The antibody Fv followed here covers a patch of DNA polymerase V from Pantoea made of three pieces: a helix near the start of the target sequence, a stretch where helix gives way to loop and strand, and the C-terminal tail. Every structure and outcome below comes from computational prediction, with nothing measured at the bench.

The target, possibly just one domain of the protein: MLRECEKEVAFRNAIRRDAKGRCTVMTVDFVQELAKLNWHFTLKEANRWVEIYICTFRDVSTKEGEERTFQVFSPSGSV

The starting design: VH: EVQLVQSGAEVKKPGESLKISCKASGYISTRIVLGWVRQMPGKGLEWMGIIRIAERFTRYSPSFQGQVTISADKSISTAYLQWSSLKASDTAMYYCARAERKGDETQYWGQGTLVTVSS VL: DIQMTQSPSSLSASVGDRVTITCQASQDPYTNQNWYQQKPGKAPKLLIYDTDDLSTGVPSRFSGSGSGTDFTLTISSLQPEDIATYYCQQILILDQGTFGQGTKVEIK

Predicted starting complex, target first:
Amino acid sequence: MLRECEKEVAFRNAIRRDAKGRCTVMTVDFVQELAKLNWHFTLKEANRWVEIYICTFRDVSTKEGEERTFQVFSPSGSV
Amino acid sequence: EVQLVQSGAEVKKPGESLKISCKASGYISTRIVLGWVRQMPGKGLEWMGIIRIAERFTRYSPSFQGQVTISADKSISTAYLQWSSLKASDTAMYYCARAERKGDETQYWGQGTLVTVSS
Amino acid sequence: DIQMTQSPSSLSASVGDRVTITCQASQDPYTNQNWYQQKPGKAPKLLIYDTDDLSTGVPSRFSGSGSGTDFTLTISSLQPEDIATYYCQQILILDQGTFGQGTKVEIK
């Protein structure tokens, strides 16, 4: 079953803009979007997926724990 | 400090194979991404693809998928760009570049490798 | 597939002029842009990353701005050494990059 594209869609659907217009993704929102597509990730699994596959967002969380906040960051890592 | 040294210029004929290299010196982290960029004579920059060395993960531009192979040898900090059968339209300058995933380190570029494919 | 369109494709300006180059994505990529300078015979040089952050050693006359689909590189006071071709680059969410077609800047 080739549903990996659905996880990318869920990530994109979890994108929000902050008051300064910067794009952010919260792990809680990402998990909710994944669940809409029948992907039932824990917060830990969702965070690990982001760490592996997303280079254009970085962790900017201010608190410890698994509810992370990622903010757009483009370090030209895919040049 | 980091330097990227690319292999030397190549003059080839259509149908020949070719593998060019980009060697990174200096500290190598698990978050290194090496990318390849083509520039045809008199033309702009074209993103070809990248390799995330630690994960052995490769991503290609749709325009280059199936046309070239990007690979790496982690033990010698070297990335490769490879053609199985060159075409005249592959004549171009090929740059490699390095960045660190999710870091804020400076981006580094190789000096370029000129590939000329002519009959 | 996101296409990047730079405007203008070329320009000629006098030393001291303010130069503005725009880059427009065909759809919202949800990510920021980099800008590069390339002089003839040289590898590209990163000027601006993350839309508005200057790379190390880049003069303060260079600045970047924009969001969504519309991004701008500005040179506040053009200098002779700024003769080059400038490229925007969009980094897509999954590490796919794409370059604009370039803007050639010349001195009158």

Numbering is sequential along each chain. Binder residues are marked heavy or light, and all others belong to the target. Each trial is compared with the parent sequence, the best design so far.

Trial 1 is heavy E100R + heavy Q107E + light D28Y. Heavy E100 has no steady partner, heavy Q107 rests against V79, and light D28 forms a salt bridge with R17. The variant is predicted to bind more weakly and is dropped. The model cannot place it reliably, so any explanation is tentative, though tyrosine cannot replace that charge pair.

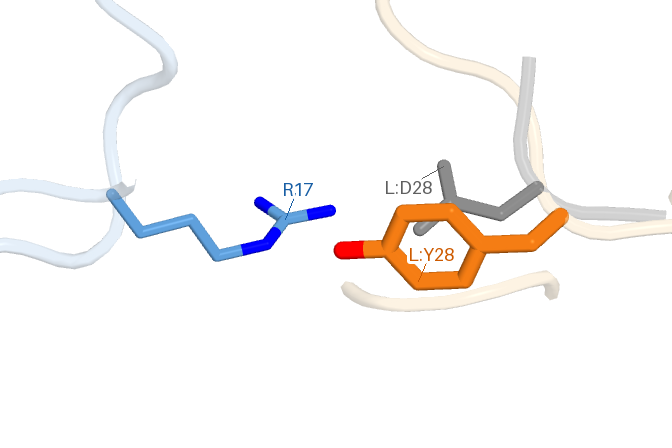
Light D28Y near target R17, overlaid on the earlier pose, with the old side chain gray, the new one orange and target residues blue. The close-ups each come from a single predicted structure, whose polar contacts are dashed; the text counts only contacts that most of the models share.

In trial 2, light Y30R + light D50L, the tyrosine lies against R12, I15 and C23, while the aspartate touches F73 and hydrogen-bonds to the S74 backbone. Predicted binding is again weaker, with no dependable pose. Arginine may be repelled by R12, and leucine's side chain cannot hydrogen-bond.

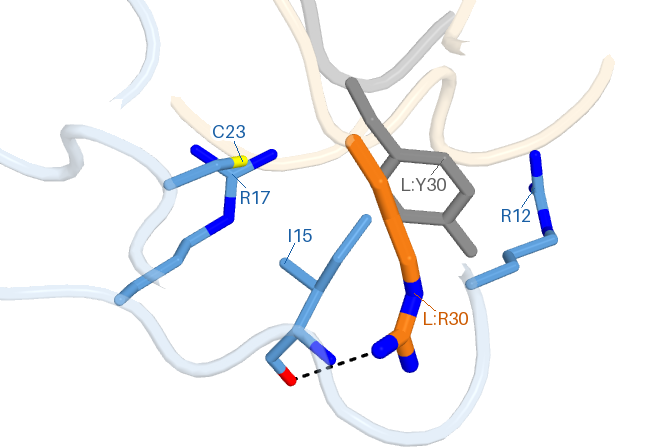
Light Y30R with target R12, I15, R17 and C23.

Trial 3 brings heavy E55Y + light I91V + light G97T. Heavy E55 has no lasting contact, light I91 leans on T56, and light G97 grazes S78. This design is predicted to bind more tightly and becomes the parent sequence. Valine touches T56, S74 and S78, threonine settles against S78, and tyrosine finds no steady partner. A closer fit of CDR-L3 around the tail may be responsible.

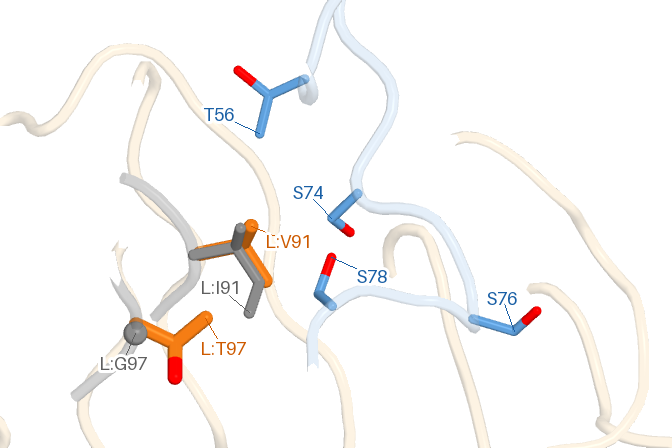
Light I91V + light G97T with target T56, S74, S76 and S78.

Trial 4 is heavy R101K + light I93V. The arginine, in CDR-H3, hydrogen-bonds to the backbone of E51, I52 and Y53; the isoleucine contacts F11, R12, I54 and C55. The pair is predicted to bind more weakly and is set aside. In a shifted pose, lysine bonds to the I54 backbone and valine meets F11, I15 and T56. Neighboring heavy K102 loses hydrogen bonds to E51 and I54, which may contribute.

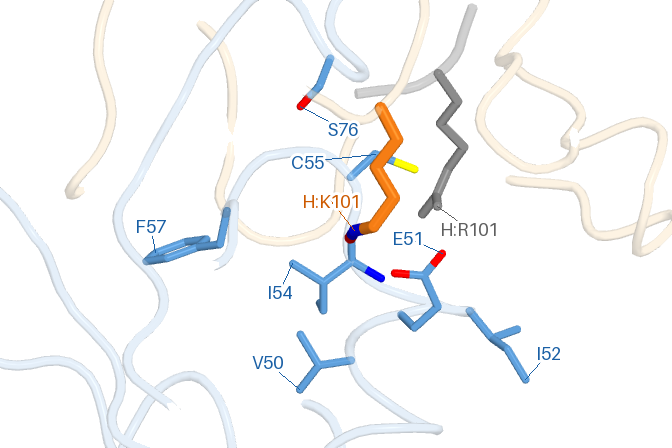
Heavy R101K with target V50, E51, I52, I54 and C55.

Trial 5, heavy R101Q + heavy G103E, replaces the same arginine and a glycine whose backbone bonds to S76. Weaker binding is predicted, so the parent sequence stays. Glutamine bonds to the I54 backbone, while glutamate only skims F73 and P75. Helix ends expose backbone carbonyls that welcome positive charge, so a neutral residue at heavy 101 probably offers less.

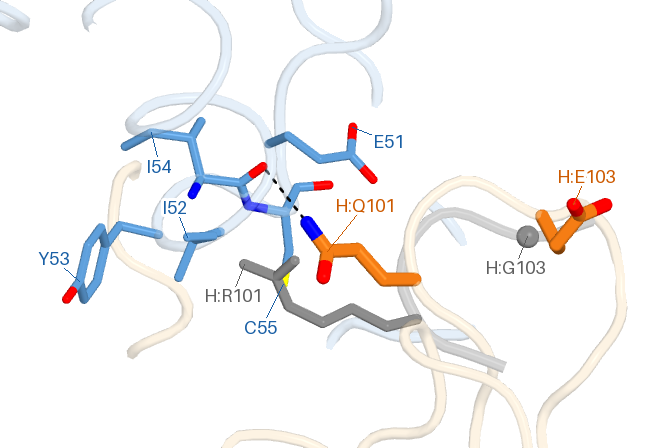
Heavy R101Q + heavy G103E with target E51, I52, Y53, I54 and C55.

Trial 6 pairs heavy R101K + light D95N, changing that backbone-binding arginine and an aspartate resting on C55. The result is predicted to bind more tightly, and both substitutions are kept. The pose moves: lysine bonds to the backbone of V50, E51 and I54 and pairs with E51's charge, while asparagine bonds to the backbone of Y53 and C55. Unlike aspartate, asparagine can donate hydrogen bonds to carbonyls. The contrast with trial 4 suggests that this lysine's value depends on its companions.

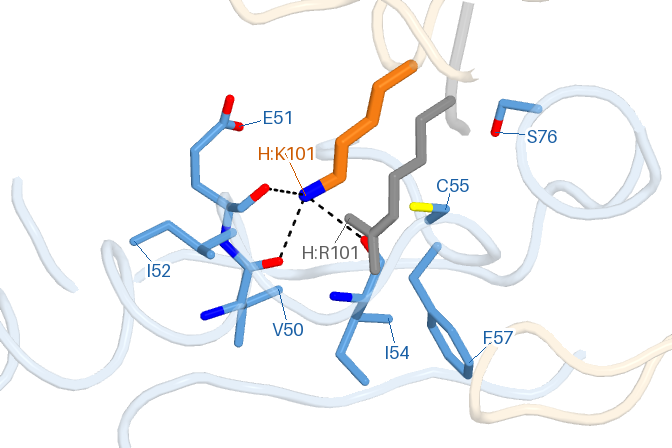
Heavy R101K with target V50, E51, I54 and C55, the old binder overlaid on the new pose.

In trial 7, heavy R31G + heavy E100N + light Y30L, heavy R31 has no regular contact, heavy E100 brushes S76, and light Y30 sits against I15 and C23. The model predicts tighter binding, giving a new parent sequence. Leucine lies against R12, asparagine brushes F73 and S76, and glycine stays out of contact. Heavy R52 and heavy K101 lose salt bridges to E51, so the contacts do not explain the gain.

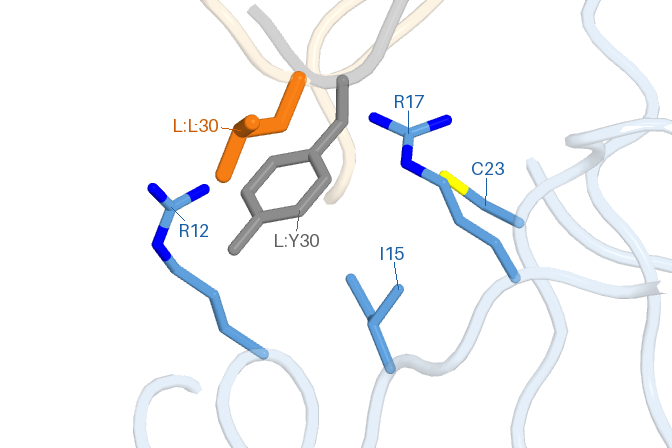
Light Y30L with target R12, I15, R17 and C23.

Trial 8 is heavy G35R + heavy Y55N + heavy G103R. Heavy G35 grazes V79, heavy Y55 now hydrogen-bonds to E51 and covers I52, and the heavy G103 backbone bonds to R58. The variant is predicted to bind much more weakly. As the pose shifts, heavy R35 reaches V79 but heavy W47 and heavy I50 let go of it. Asparagine hardly reaches I52, and heavy R103 lands near R58. Crowding, lost packing and charge repulsion are all plausible costs.

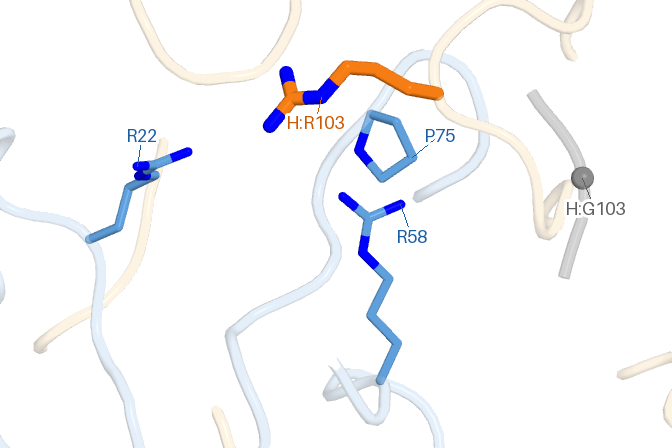
Heavy G103R with target R22, R58 and P75, the old binder overlaid on the new pose.

Trial 9, light L92V + light T97I, alters a leucine with a glancing contact to T56 and a threonine just touching G77 and S78. Predicted binding is far weaker. Valine has no steady contact, and isoleucine meets P75 in a displaced pose where heavy W47 and heavy A97 lose V79. Even lightly contacting residues may help seat the tail.

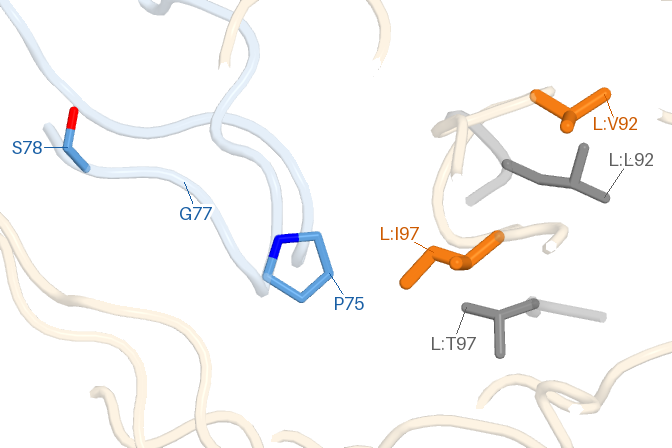
Light L92V + light T97I with target P75, G77 and S78.

Trial 10, heavy R52E + light T97D, changes that threonine again, along with a CDR-H2 arginine that bonds to the E51 and I52 backbone and lies against C55. This too is predicted to bind much more weakly. The pose shifts, both acids make only marginal contacts, and several contacts with V79 disappear. Glutamate probably suits neither the backbone carbonyls nor the negative E51.

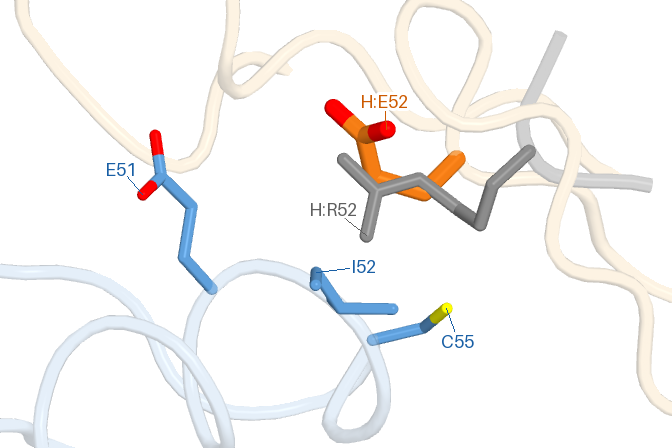
Heavy R52E with target E51, I52 and C55.

Trial 11 is light N32T + light I93V. The asparagine skims V72; the isoleucine contacts F11, I15 and F57 and bonds to T56 through its backbone. The pair is predicted to bind more tightly and is carried forward. Threonine nestles against V72, plausibly through its methyl group, while valine keeps I15, F57 and T56. Light P29 also gains a backbone bond to R17. Since light I93V appeared in the unsuccessful trial 4, it cannot be credited alone.

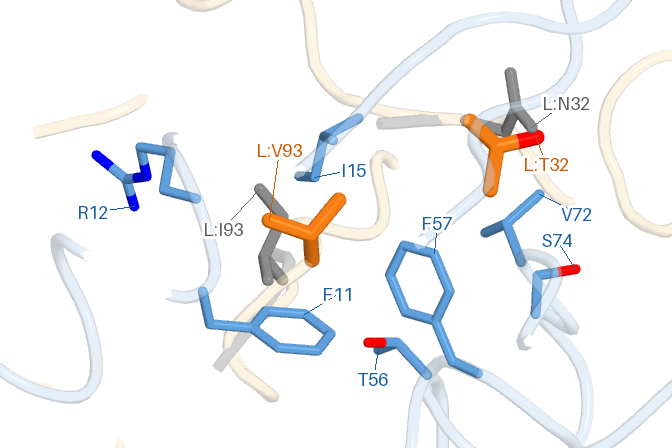
Light N32T + light I93V with target F11, I15, T56, F57 and V72.

In trial 12, heavy A97G + light P29H + light N34D, the alanine touches V79, the proline's backbone bonds to R17, and the asparagine hydrogen-bonds to S74 and S78. Much weaker binding is predicted. The pose changes, with histidine keeping R17, glycine trading V79 for a backbone bond to S78, and aspartate holding S74 but not S78. The likely cost is a disturbed grip on the tail.

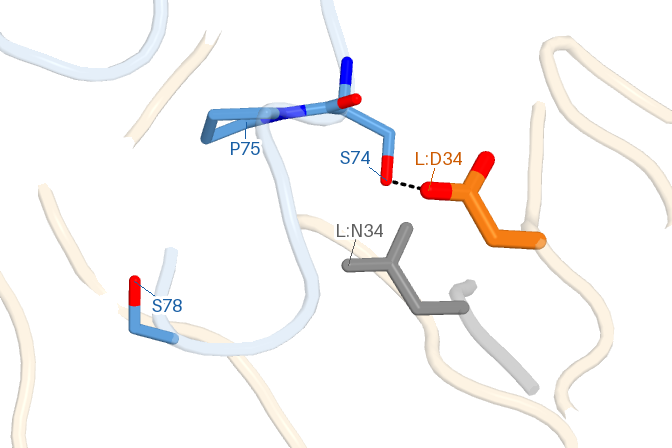
Light N34D with target S74, P75 and S78.

Trial 13, heavy D104P + light L94M, replaces an aspartate grazing F73 and a leucine lying against E8 and R12. The variant is predicted to bind about as tightly as the parent sequence, which stays. Proline also grazes F73. Methionine adds F11 while light V93 loses I15, perhaps an even trade.

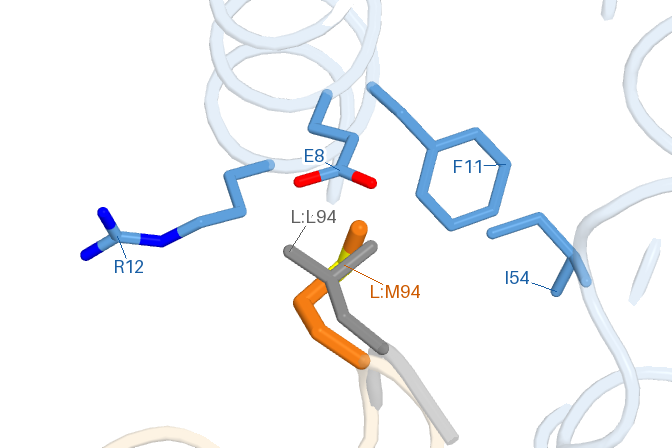
Light L94M with target E8, F11, R12 and I54.

Trial 14 combines heavy T30I + heavy F57P + heavy R59Q. The threonine brushes E51, the phenylalanine sits against Y53, and the arginine forms a salt bridge with E8. The design is predicted to bind far more weakly. Isoleucine still brushes E51, proline scarcely reaches I52 and Y53, and glutamine has no steady partner. Losing both aromatic packing and a charge pair probably accounts for it.

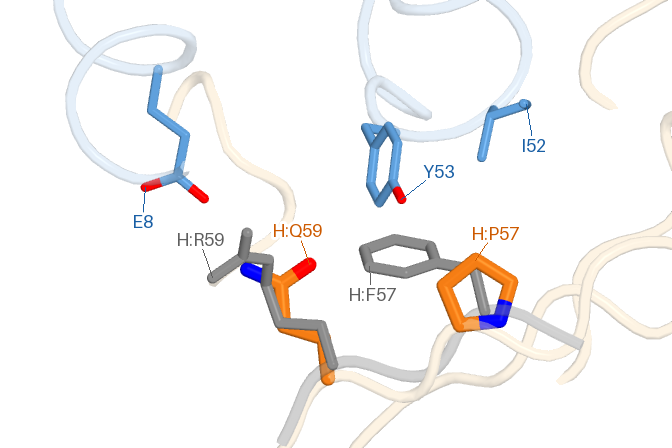
Heavy F57P + heavy R59Q with target E8, I52 and Y53.

Trial 15, heavy R52F + light V93N, replaces the arginine bonded to the E51 and I52 backbone and the valine touching I15 and F57. Predicted binding is much weaker. In an altered pose, phenylalanine touches I52 without hydrogen bonds, and asparagine keeps only the backbone bond to T56. Each site seems to get the other's chemistry: a greasy ring beside carbonyls and a polar amide on a greasy patch.

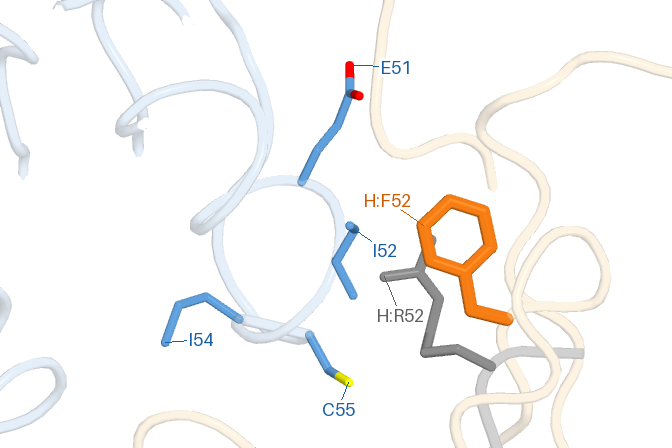
Heavy R52F with target E51, I52, I54 and C55.

Trial 16 is heavy R59T + heavy D104L + light V91I. The arginine pairs with E8, the aspartate grazes F73, and the valine contacts S74 and G77. The variant is predicted to bind more weakly. Threonine loses E8, leucine only grazes F73, and isoleucine meets T56, S74 and S78. As in trial 14, the missing salt bridge is a suspect, though it never changes in isolation.

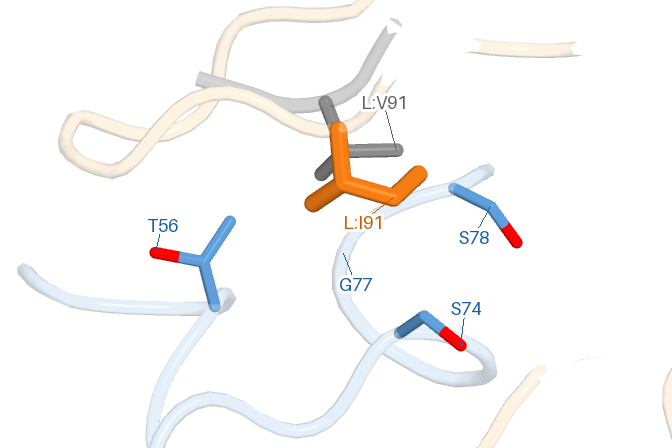
Light V91I with target T56, S74, G77 and S78.

In trial 17, heavy D104G + light L30I + light D50F, heavy D104 skims F73, light L30 lies on R12 and I15, and light D50 rests along V72 to S74, hydrogen-bonding to S74's backbone and side chain. Far weaker binding is predicted. Glycine and isoleucine make only faint contacts, while phenylalanine meets R22 and V72. The ring cannot reproduce the bonds to S74, which is probably a major cost.

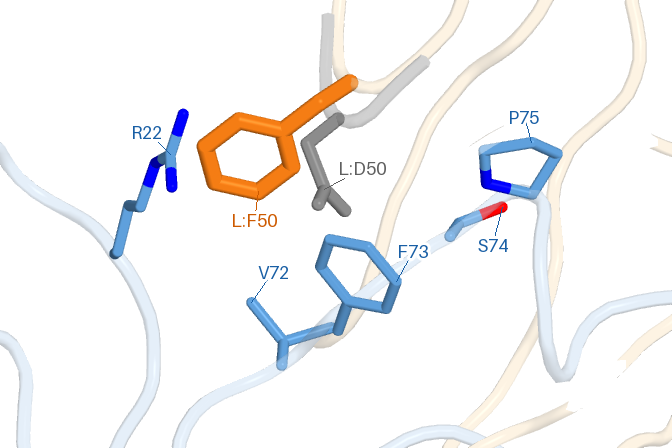
Light D50F with target R22, V72, F73, S74 and P75.

The best design overall is the one from trial 11, predicted to bind much more tightly than the start, with a confidently modelled interface. It carries heavy R31G + E55Y + E100N + R101K and light Y30L + N32T + I91V + I93V + D95N + G97T.

Its sequence: VH: EVQLVQSGAEVKKPGESLKISCKASGYISTGIVLGWVRQMPGKGLEWMGIIRIAYRFTRYSPSFQGQVTISADKSISTAYLQWSSLKASDTAMYYCARANKKGDETQYWGQGTLVTVSS VL: DIQMTQSPSSLSASVGDRVTITCQASQDPLTTQNWYQQKPGKAPKLLIYDTDDLSTGVPSRFSGSGSGTDFTLTISSLQPEDIATYYCQQVLVLNQTTFGQGTKVEIK

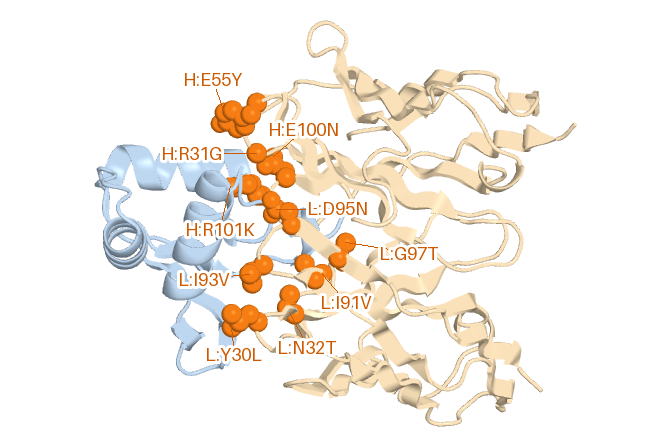
The whole final complex, with the target pale blue, the binder pale orange and side chains that differ from the start as orange spheres.

Although no substitution was tested alone, the predictions favor a consistent set of features. The tail, S74 to V79, wants a snug cradle: hydrogen-bonding partners at light D50, light N34 and heavy W47, with compact side chains at heavy A97, light V91 and light T97. The exposed backbone from V50 to C55 wants hydrogen-bond donors, namely positive heavy R52 and heavy K101 and the amide of light N95, with aromatic heavy Y55 and heavy F57 alongside.

Elsewhere, the predictions favor modest hydrophobic residues at light 30 and light 93 against R12, I15 and F57, a threonine at light 32 against V72, and an arginine at heavy 59 opposite E8. They argue against acids facing E51 and its neighboring carbonyls, positive charges beside R12 or R58, added bulk around the tail, and greasy side chains in place of those that hydrogen-bond to the target's backbone.